User: The target is a SET domain-containing protein from Streptomyces, and the binder is a 66-residue miniprotein.
Target sequence: MRHESHVQETSFHAGGKGYNALRALKVGEVVSPLTGRIRVGAPTVYSVQVSRDEHLDPENLHFLNHSCVPNTFLDTEASHVIAIRPIAEGEPLSFFYPSTEWEMGNPFPCACGATACLGTITGASALPAVVLEGYALNAHIRELLAERDATGALVRD
Starting binder sequence: QKYKIVILTAYVKDGNELKIYSKSLILPADDKNDEKYFEEFLEEVKELISEDAEILKATLKVVNRR

Structure prediction before any mutation:
């Protein structure tokens, strides 16, 4: 299956980067494929965690930014980014970083500006289940949450 | 002490929103009812969404643990 990319790279005065929608996008539409090399090891600044132990070192979408009220979902199993609401032409694109990242090597203060902003962006491992319930999460995050939250129930003879 | 984690996911277009529902189950590794749990999960999702909503995709993923 082939998907076109509908993103335009942007730059800010201070050297920050991001992506805007190249055209209007409908709910459920693929915004862009995500490609890269999968490796075992620790996360880096640009990597995307794709399973419990693996990260994708991306060939594209390096600058897809975080938002606590995102307009996309990065689907690591399907290897693409999809619109989770209607997106206007030129609208800045974002996804929720804890939806892919269990632990982040470089937590950072969030600049998304949303009223519901989480403040400091970490991996999902540092967030309570009640916070995460409001977000779509990739399967590996769901796996790790199940183990974290059911620790007593996981110990069986 | 073998177990598995069964991850059930549904992608639903409901109005102007893509909603992604998921459920994780921790089960004995030899439990043979994964498809039953998946069917039950999809029925639960259908109770939560509008009649006009469309399930675009649903997946069942099994992760075996020790």
């Amino acid at each position: 299956m082939r998907h076109e990319s509908h993103v335009q790279e942007t730059s800010f005065h201070a050297g920050g980067k991001g992506y805007n929608a190249l055209r209007a996008l409908k709910v459920g539409e693929v915004v862009s494929p995500l490609t890269g090399r999968i490796r075992v090891g620790a996360p880096t600044v640009y990597s995307v965690q794709v399973s419990r132990d693996e990260h994708l070192d991306p060939e594209n979408l390096h600058f897809l930014n975080h938002s606590c009220v995102p307009n996309t979902f990065l689907d690591t199993e399907a290897s693409h980014v999809i619109a989770i609401r209607p997106i206007a032409e030129g609208e800045p694109l974002s996804f929720f970083y804890p939806s892919t990242e269990w632990e982040m090597g470089n937590p950072f203060p969030c600049a998304c500006g949303a009223t519901a902003c989480l403040g400091t962006i970490t991996g999902a491992s540092a967030l309570p289940a009640v916070v995460l319930e409001g977000y779509a999460l990739n399967a590996h995050i769901r796996e790790l949450l199940a183990e974290r939250d059911a620790t007593g129930a996981l110990v069986r003879d | 002490q073998k177990y598995k984690i069964v991850i059930l996911t549904a992608y639903v277009k409901d109005g102007n929103e893509l909603k992604i529902y998921s459920k994780s189950l921790i089960l004995p590794a030899d439990d043979k009812n994964d498809e039953k749990y998946f069917e039950e999960f999809l029925e639960e999702v259908k109770e939560l969404i509008s009649e006009d909503a469309e399930i675009l995709k649903a997946t069942l993923k099994v992760v075996n643990r020790r």
Structures and outcomes alike are computed, not measured: a model scores each predicted interface, and the changes in binding are read from those scores. The starting binder is the first reference. What does N16D do, in the loop between the binder's first two strands?

Expert: N16D is expected to leave affinity about unchanged, so the reference stays as it is. Asn16 of the binder rests against the target's Pro86, and Asp16 does the same. The substitution adds a negative charge, but Pro86 has no charge to answer it, which probably explains why so little changes.

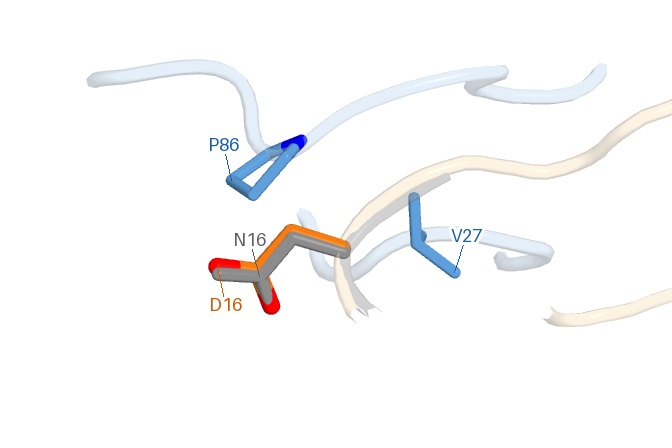
Close-up of N16D beside the target's Val27 and Pro86, with the old side chain in gray, the new one in orange and the target's residues in blue. In every panel, a dashed line is a polar contact in that particular model; some don't hold up in repeat predictions, and the text doesn't count them.

User: Next is S24Y, on the binder's second strand. How does it fare?

Expert: It is expected to hurt, and by a large margin, so Ser24 stays. Ser24 sits close to the target's Arg142 and Ala146 while making only slight contact with them. With Tyr24 the model no longer places the binder with any confidence, so no new contacts can be read. A likely reason is size: a bulky aromatic ring replaces a very small side chain where the two proteins already lie close.

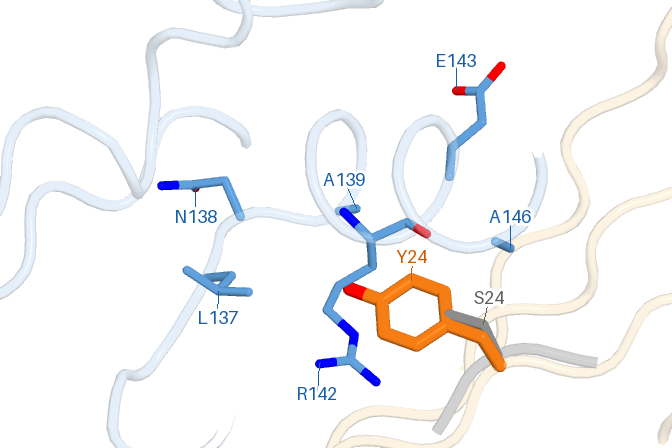
Close-up of S24Y, laid onto the earlier design's pose, near the target's Arg142, Ala146 and neighboring residues.

User: Further along the same strand, what about I26W?

Expert: By the model, the variant is far less likely to bind, and Ile26 is kept. In the reference, Ile26 lies against the target's Ala146, a small nonpolar partner. Trp26 is nonpolar too, yet the predicted placement becomes unreliable. Since greasy character is retained, the larger, rigid ring system is the more probable problem.

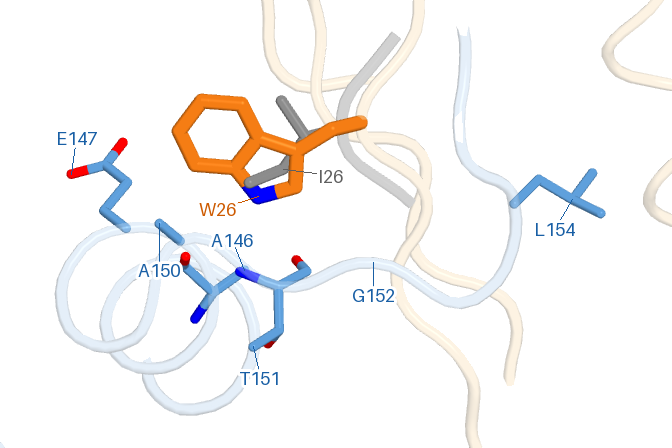
Close-up of I26W with the target's Ala146, Glu147, Ala150 and nearby residues.

User: Now a pair, Y3H/L18V, with one change on the first strand and one on the second.

Expert: Together they are expected to reduce affinity greatly, and neither is carried forward. Tyr3 hydrogen-bonds to the target's Glu147. Leu18 covers Ile82 and Ile84, and its backbone pairs with the backbone of Ile84. None of this is predicted dependably in the double variant. Valine offers less nonpolar surface than leucine, and histidine is a different polar ring from tyrosine, but the trial cannot say which substitution does the damage.

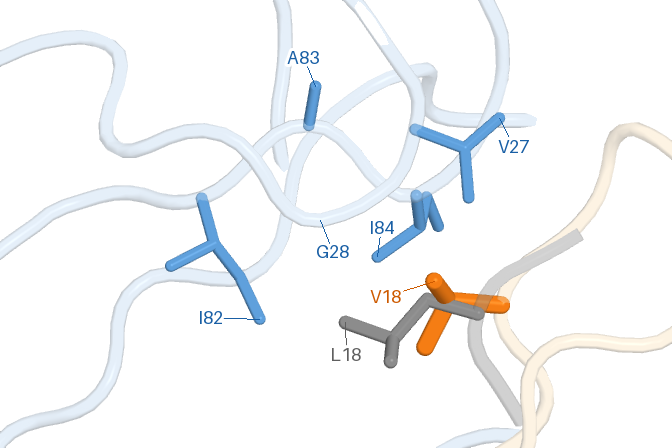
Close-up of L18V with the target's Ile82, Ile84 and adjacent residues.

User: Another pair: N16H/R65L, in the first loop and on the third strand.

Expert: This pair is also expected to hurt badly, so the reference keeps Asn16 and Arg65. Asn16 touches Pro86, while Arg65 forms a salt bridge with the target's Glu147 and lies against Arg52, whose like charge is a drawback. Leu65 cannot form a salt bridge, which may well contribute. Still, the two changes come together and the model finds no dependable placement, so the blame can't be assigned.

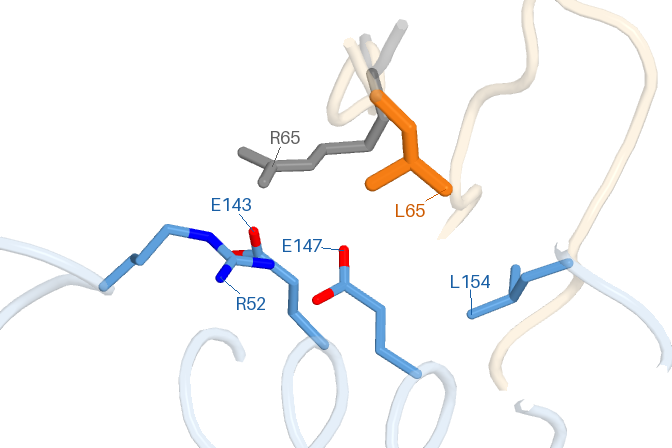
Close-up of R65L, laid onto the earlier design's pose, with the target's Arg52, Glu143, Glu147 and Leu154.

User: What does E17R do at the start of the second strand?

Expert: E17R is expected to reduce affinity by a wide margin, and Glu17 remains. Glu17 only grazes the target's Val27 and Ile84, so little contact is at stake. The substitution, however, reverses the charge from negative to positive, and the target's own Arg85 is close by. Repulsion between like charges is a reasonable inference for the lost confidence in the interface.

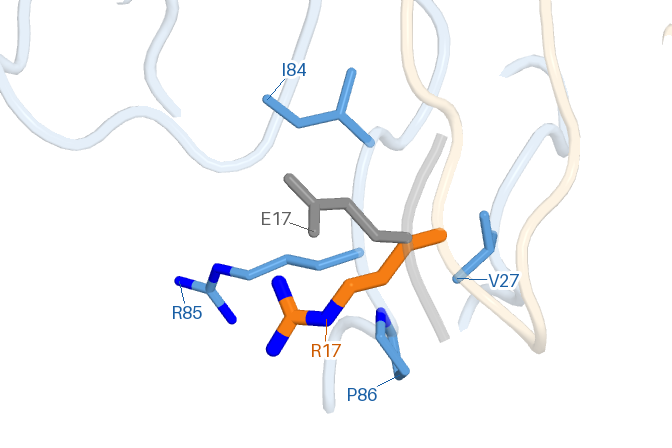
Close-up of E17R, laid onto the earlier design's pose, near the target's Val27, Ile84, Arg85 and Pro86.

User: On the first strand, how does I7V compare with the reference?

Expert: I7V is expected to help, so Val7 enters the reference. Ile7 lies against the target's Ala139, Arg142 and Glu143, and the slightly smaller Val7 touches the same three residues. The listed contacts therefore don't explain the gain. They show only that a shorter nonpolar side chain can still cover this patch.

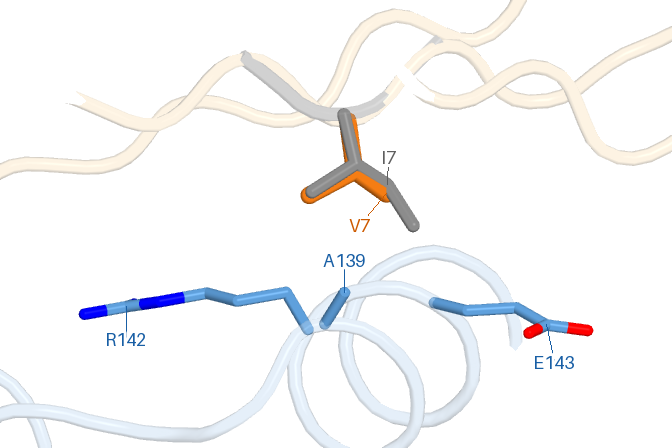
Close-up of I7V with the target's Ala139, Arg142 and Glu143.

User: With Val7 in place, what about K13L at the end of the first strand?

Expert: The variant is more likely to bind, by the model, and Leu13 is carried forward. Lys13 makes only passing contact with the target's Val27, whereas Leu13 settles against it. The probable reason is a match in polarity: a nonpolar side chain suits a nonpolar partner better than a charged one does.

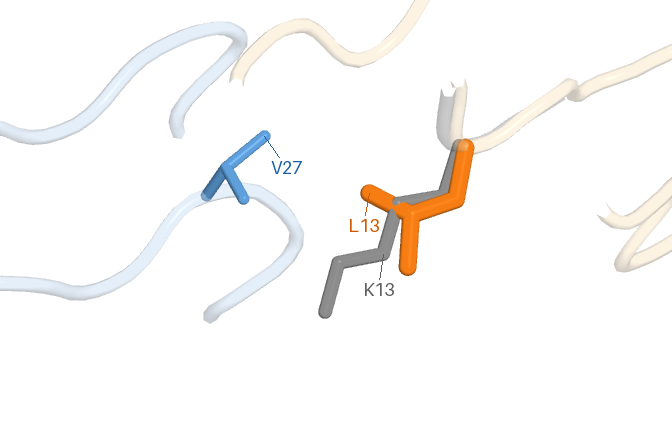
Close-up of K13L beside the target's Val27.

User: Leu18 comes up again, this time alone, as L18G.

Expert: L18G is expected to hurt severely, and Leu18 stays. Leucine covers the target's Ile82 and Ile84, while glycine has no side chain to cover anything. Losing that nonpolar contact is the likeliest cause, and the model can no longer say with confidence how the binder sits. Here the position is tested by itself, so the result speaks for Leu18 directly.

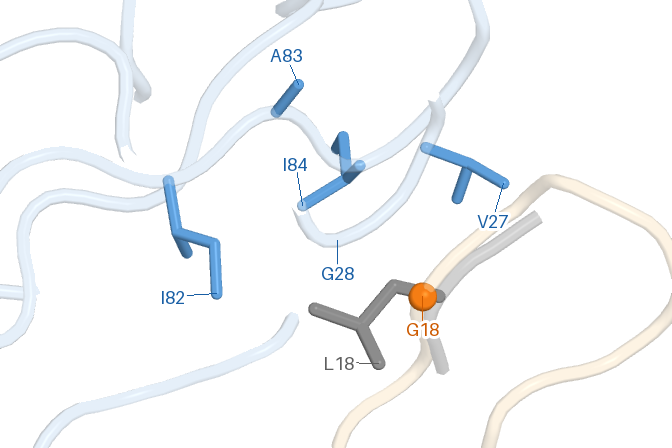
Close-up of L18G, laid onto the earlier design's pose, with the target's Ile82, Ile84 and adjacent residues.

User: Two second-strand positions change next, as E17L/S24G.

Expert: The pair is expected to enhance affinity, and both substitutions join the reference. Leu17 still only skims Val27 and Ile84, now with a light touch on Arg85 as well. Gly24 gives up the hydrogen bond that Ser24's side chain makes to the backbone of the target's Arg142. Elsewhere, the backbone of Ser22 gains a hydrogen bond to Arg142, and Ile26 reaches Glu147. Those gains may outweigh the loss, but the trial doesn't divide the credit between Leu17 and Gly24.

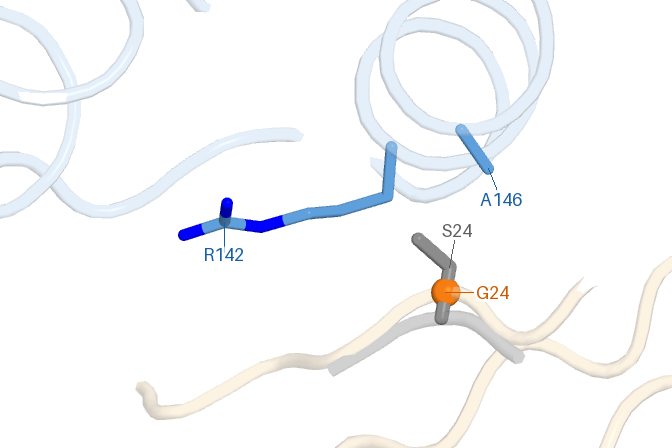
Close-up of S24G with the target's Arg142 and Ala146.

User: What happens with L13E/K23Q, on the first and second strands?

Expert: This double variant is far less likely to bind, by the model, so Leu13 and Lys23 are retained. Leu13 rests on the target's Val27, while Lys23 has only slight contact with Arg142. Glu13 would set a negative charge against nonpolar Val27, a plausible source of trouble. K23Q isn't tested separately, though, so its share remains open.

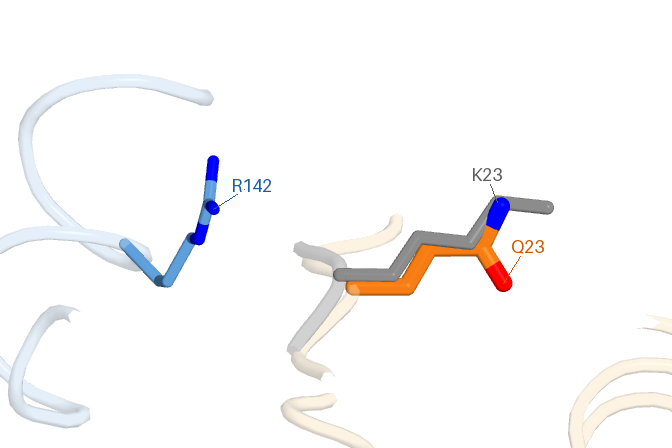
Close-up of K23Q, laid onto the earlier design's pose, near the target's Arg142.

User: And V6L/I26K, again one change on each of those strands?

Expert: Together they are expected to help, and both are adopted. Residue 6 has no steady contact with the target as either valine or leucine. At 26, Ile26 touches Ala146 and Glu147, while Lys26 lies along Ala150 instead. Tyr3 gains contact with Glu147, and Val7 loses its contact with Arg142. These mixed shifts don't clearly explain the improvement, nor do they show which substitution brings it.

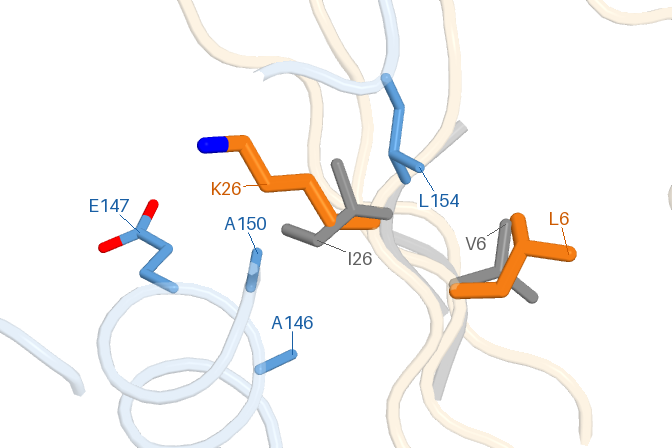
Close-up of V6L/I26K with the target's Ala146, Glu147, Ala150 and Leu154.

User: In the middle of the second strand, what does I20Y do?

Expert: I20Y is expected to reduce affinity greatly, so Ile20 stays. Ile20 nestles against the target's Phe73 and Ala136. Tyr20 keeps Phe73 but trades Ala136 for Leu137, and the whole binder shifts. Lys23 gains contact with Leu154, yet Tyr11 loses its hydrogen bond to Asp75, Leu18 its contact with Ile82, and Ser22 its backbone hydrogen bond to Arg142. The larger tyrosine probably doesn't fit without this costly movement.

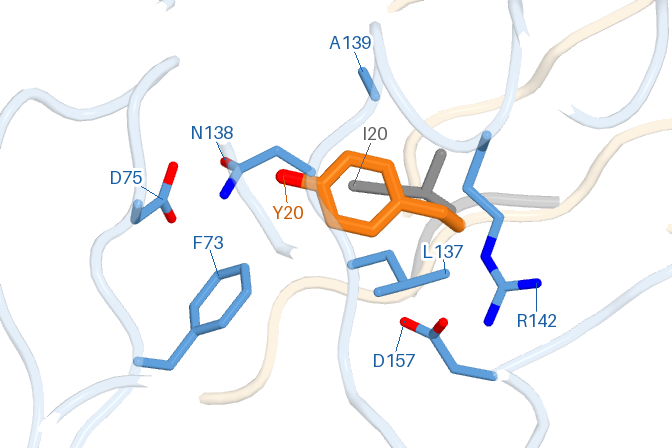
Close-up of I20Y, with the old binder laid onto the new pose, near the target's Phe73, Asp75, Leu137, Arg142 and neighboring residues.

User: How about S22M, two residues further on?

Expert: By the model, S22M makes binding far less likely, and Ser22 is kept. Ser22 contacts the target's Arg142 closely, with hydrogen bonds from both its side chain and its backbone. Methionine's side chain is longer and nonpolar, so it is a poor replacement for serine's hydroxyl beside a charged arginine. That probably contributes to the loss of a dependable predicted interface.

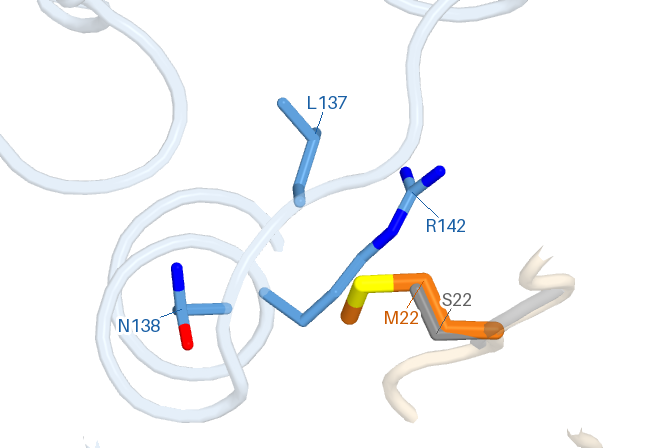
Close-up of S22M, laid onto the earlier design's pose, with the target's Leu137, Asn138 and Arg142.

User: On the third strand, what is the effect of K61R?

Expert: Affinity is expected to stay about the same, so the reference retains Lys61. Lysine forms a salt bridge with the target's Glu77, and so does Arg61, which also touches Ala139. The likely reason for the small effect is that both side chains carry the positive charge that Glu77 calls for. The added contact brings no clear benefit.

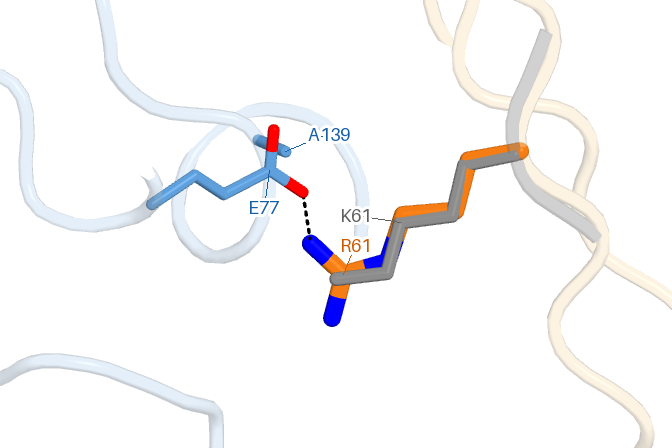
Close-up of K61R with the target's Glu77 and Ala139.

User: What about L13M/K26M, which puts methionine at two positions?

Expert: The pair makes no real difference to predicted binding, and the reference stays put. Met13 keeps the contact with the target's Val27, as expected of another flexible nonpolar side chain. Lys26 rests on Ala150, whereas at Met26 the listed contact is a backbone-to-backbone hydrogen bond with Thr151. Because the two changes are made together, a small gain at one could hide a small loss at the other.

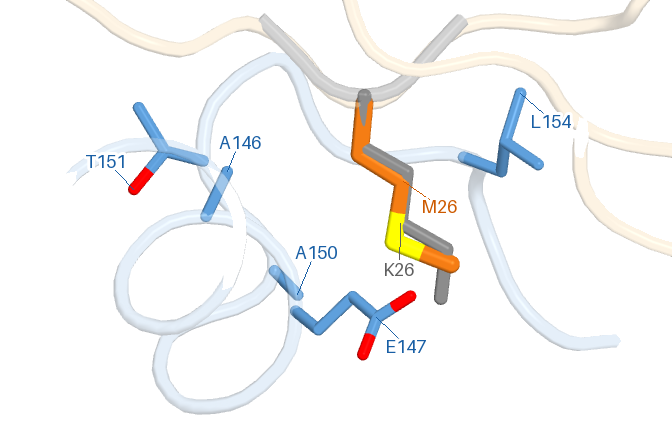
Close-up of K26M with the target's Ala146, Glu147, Ala150, Thr151 and Leu154.

User: Position 24 returns with G24W. What is its outcome?

Expert: G24W is expected to hurt badly, so Gly24 remains in the reference. Glycine only brushes the target's Arg142 and Ala146. Tryptophan is far larger, and the model cannot settle on a trustworthy placement for the binder. Crowding is the natural inference, in keeping with the result for tyrosine here.

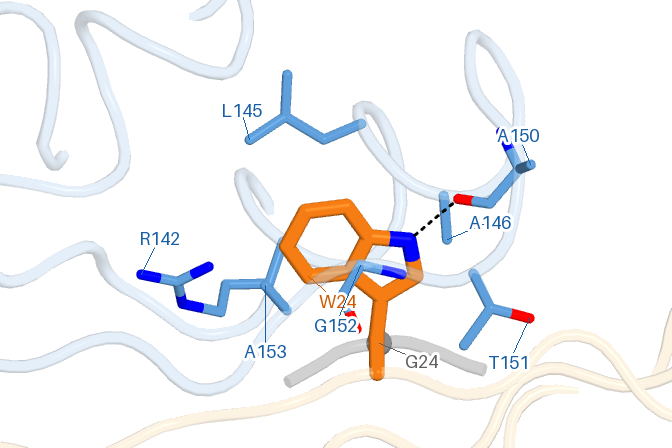
Close-up of G24W near the target's Arg142, Ala146, Ala150 and neighboring residues.

User: Which design is best overall, and how does it compare with the starting binder?

Expert: The best is the reference that emerges from V6L/I26K. It carries V6L, I7V, K13L, E17L, S24G and I26K, and is expected to bind far more strongly than the starting binder, with a confidently predicted interface.
Final binder sequence: QKYKILVLTAYVLDGNLLKIYSKGLKLPADDKNDEKYFEEFLEEVKELISEDAEILKATLKVVNRR

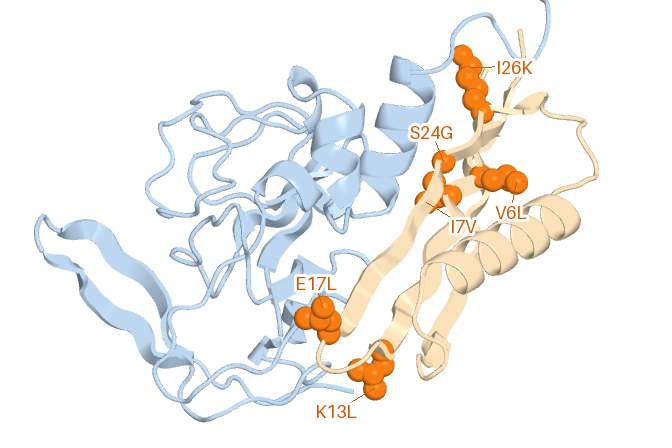
The whole final complex, with the target in pale blue, the binder in pale orange and the side chains that differ from the start as orange spheres.

User: So what does this target want from a binder?

Expert: The predictions favor nonpolar side chains of the right size along the first two strands. Leu18 should stay large enough to cover Ile82 and Ile84, since glycine fails there on its own. Ile20 suits Phe73 and Ala136 better than tyrosine does. Val7 works well against Ala139 and Glu143. At 13, leucine suits Val27 better than lysine, and methionine appears acceptable.

Polar and charged partners matter too. Ser22 is favored beside Arg142, where methionine fails. Position 61 needs a positive charge for Glu77, and lysine and arginine serve about equally. Tyr3 and Arg65 both engage Glu147, and Tyr11 bonds to Asp75. These look worth keeping, though Tyr3 and Arg65 change only within pairs and Tyr11 is never changed. Ile5 and Val63, which lie against Glu143, are likewise untested.

What to avoid is mainly bulk and misplaced charge. Position 24 should stay small, as tyrosine and tryptophan both fail there. Position 26 accepts flexible lysine or methionine in paired changes, but not tryptophan. Arginine at 17 is a poor choice near Arg85, while leucine is accepted as part of a helpful pair. Asn16 can become aspartate at little cost. The separate contributions of V6L, E17L, S24G and I26K remain unresolved.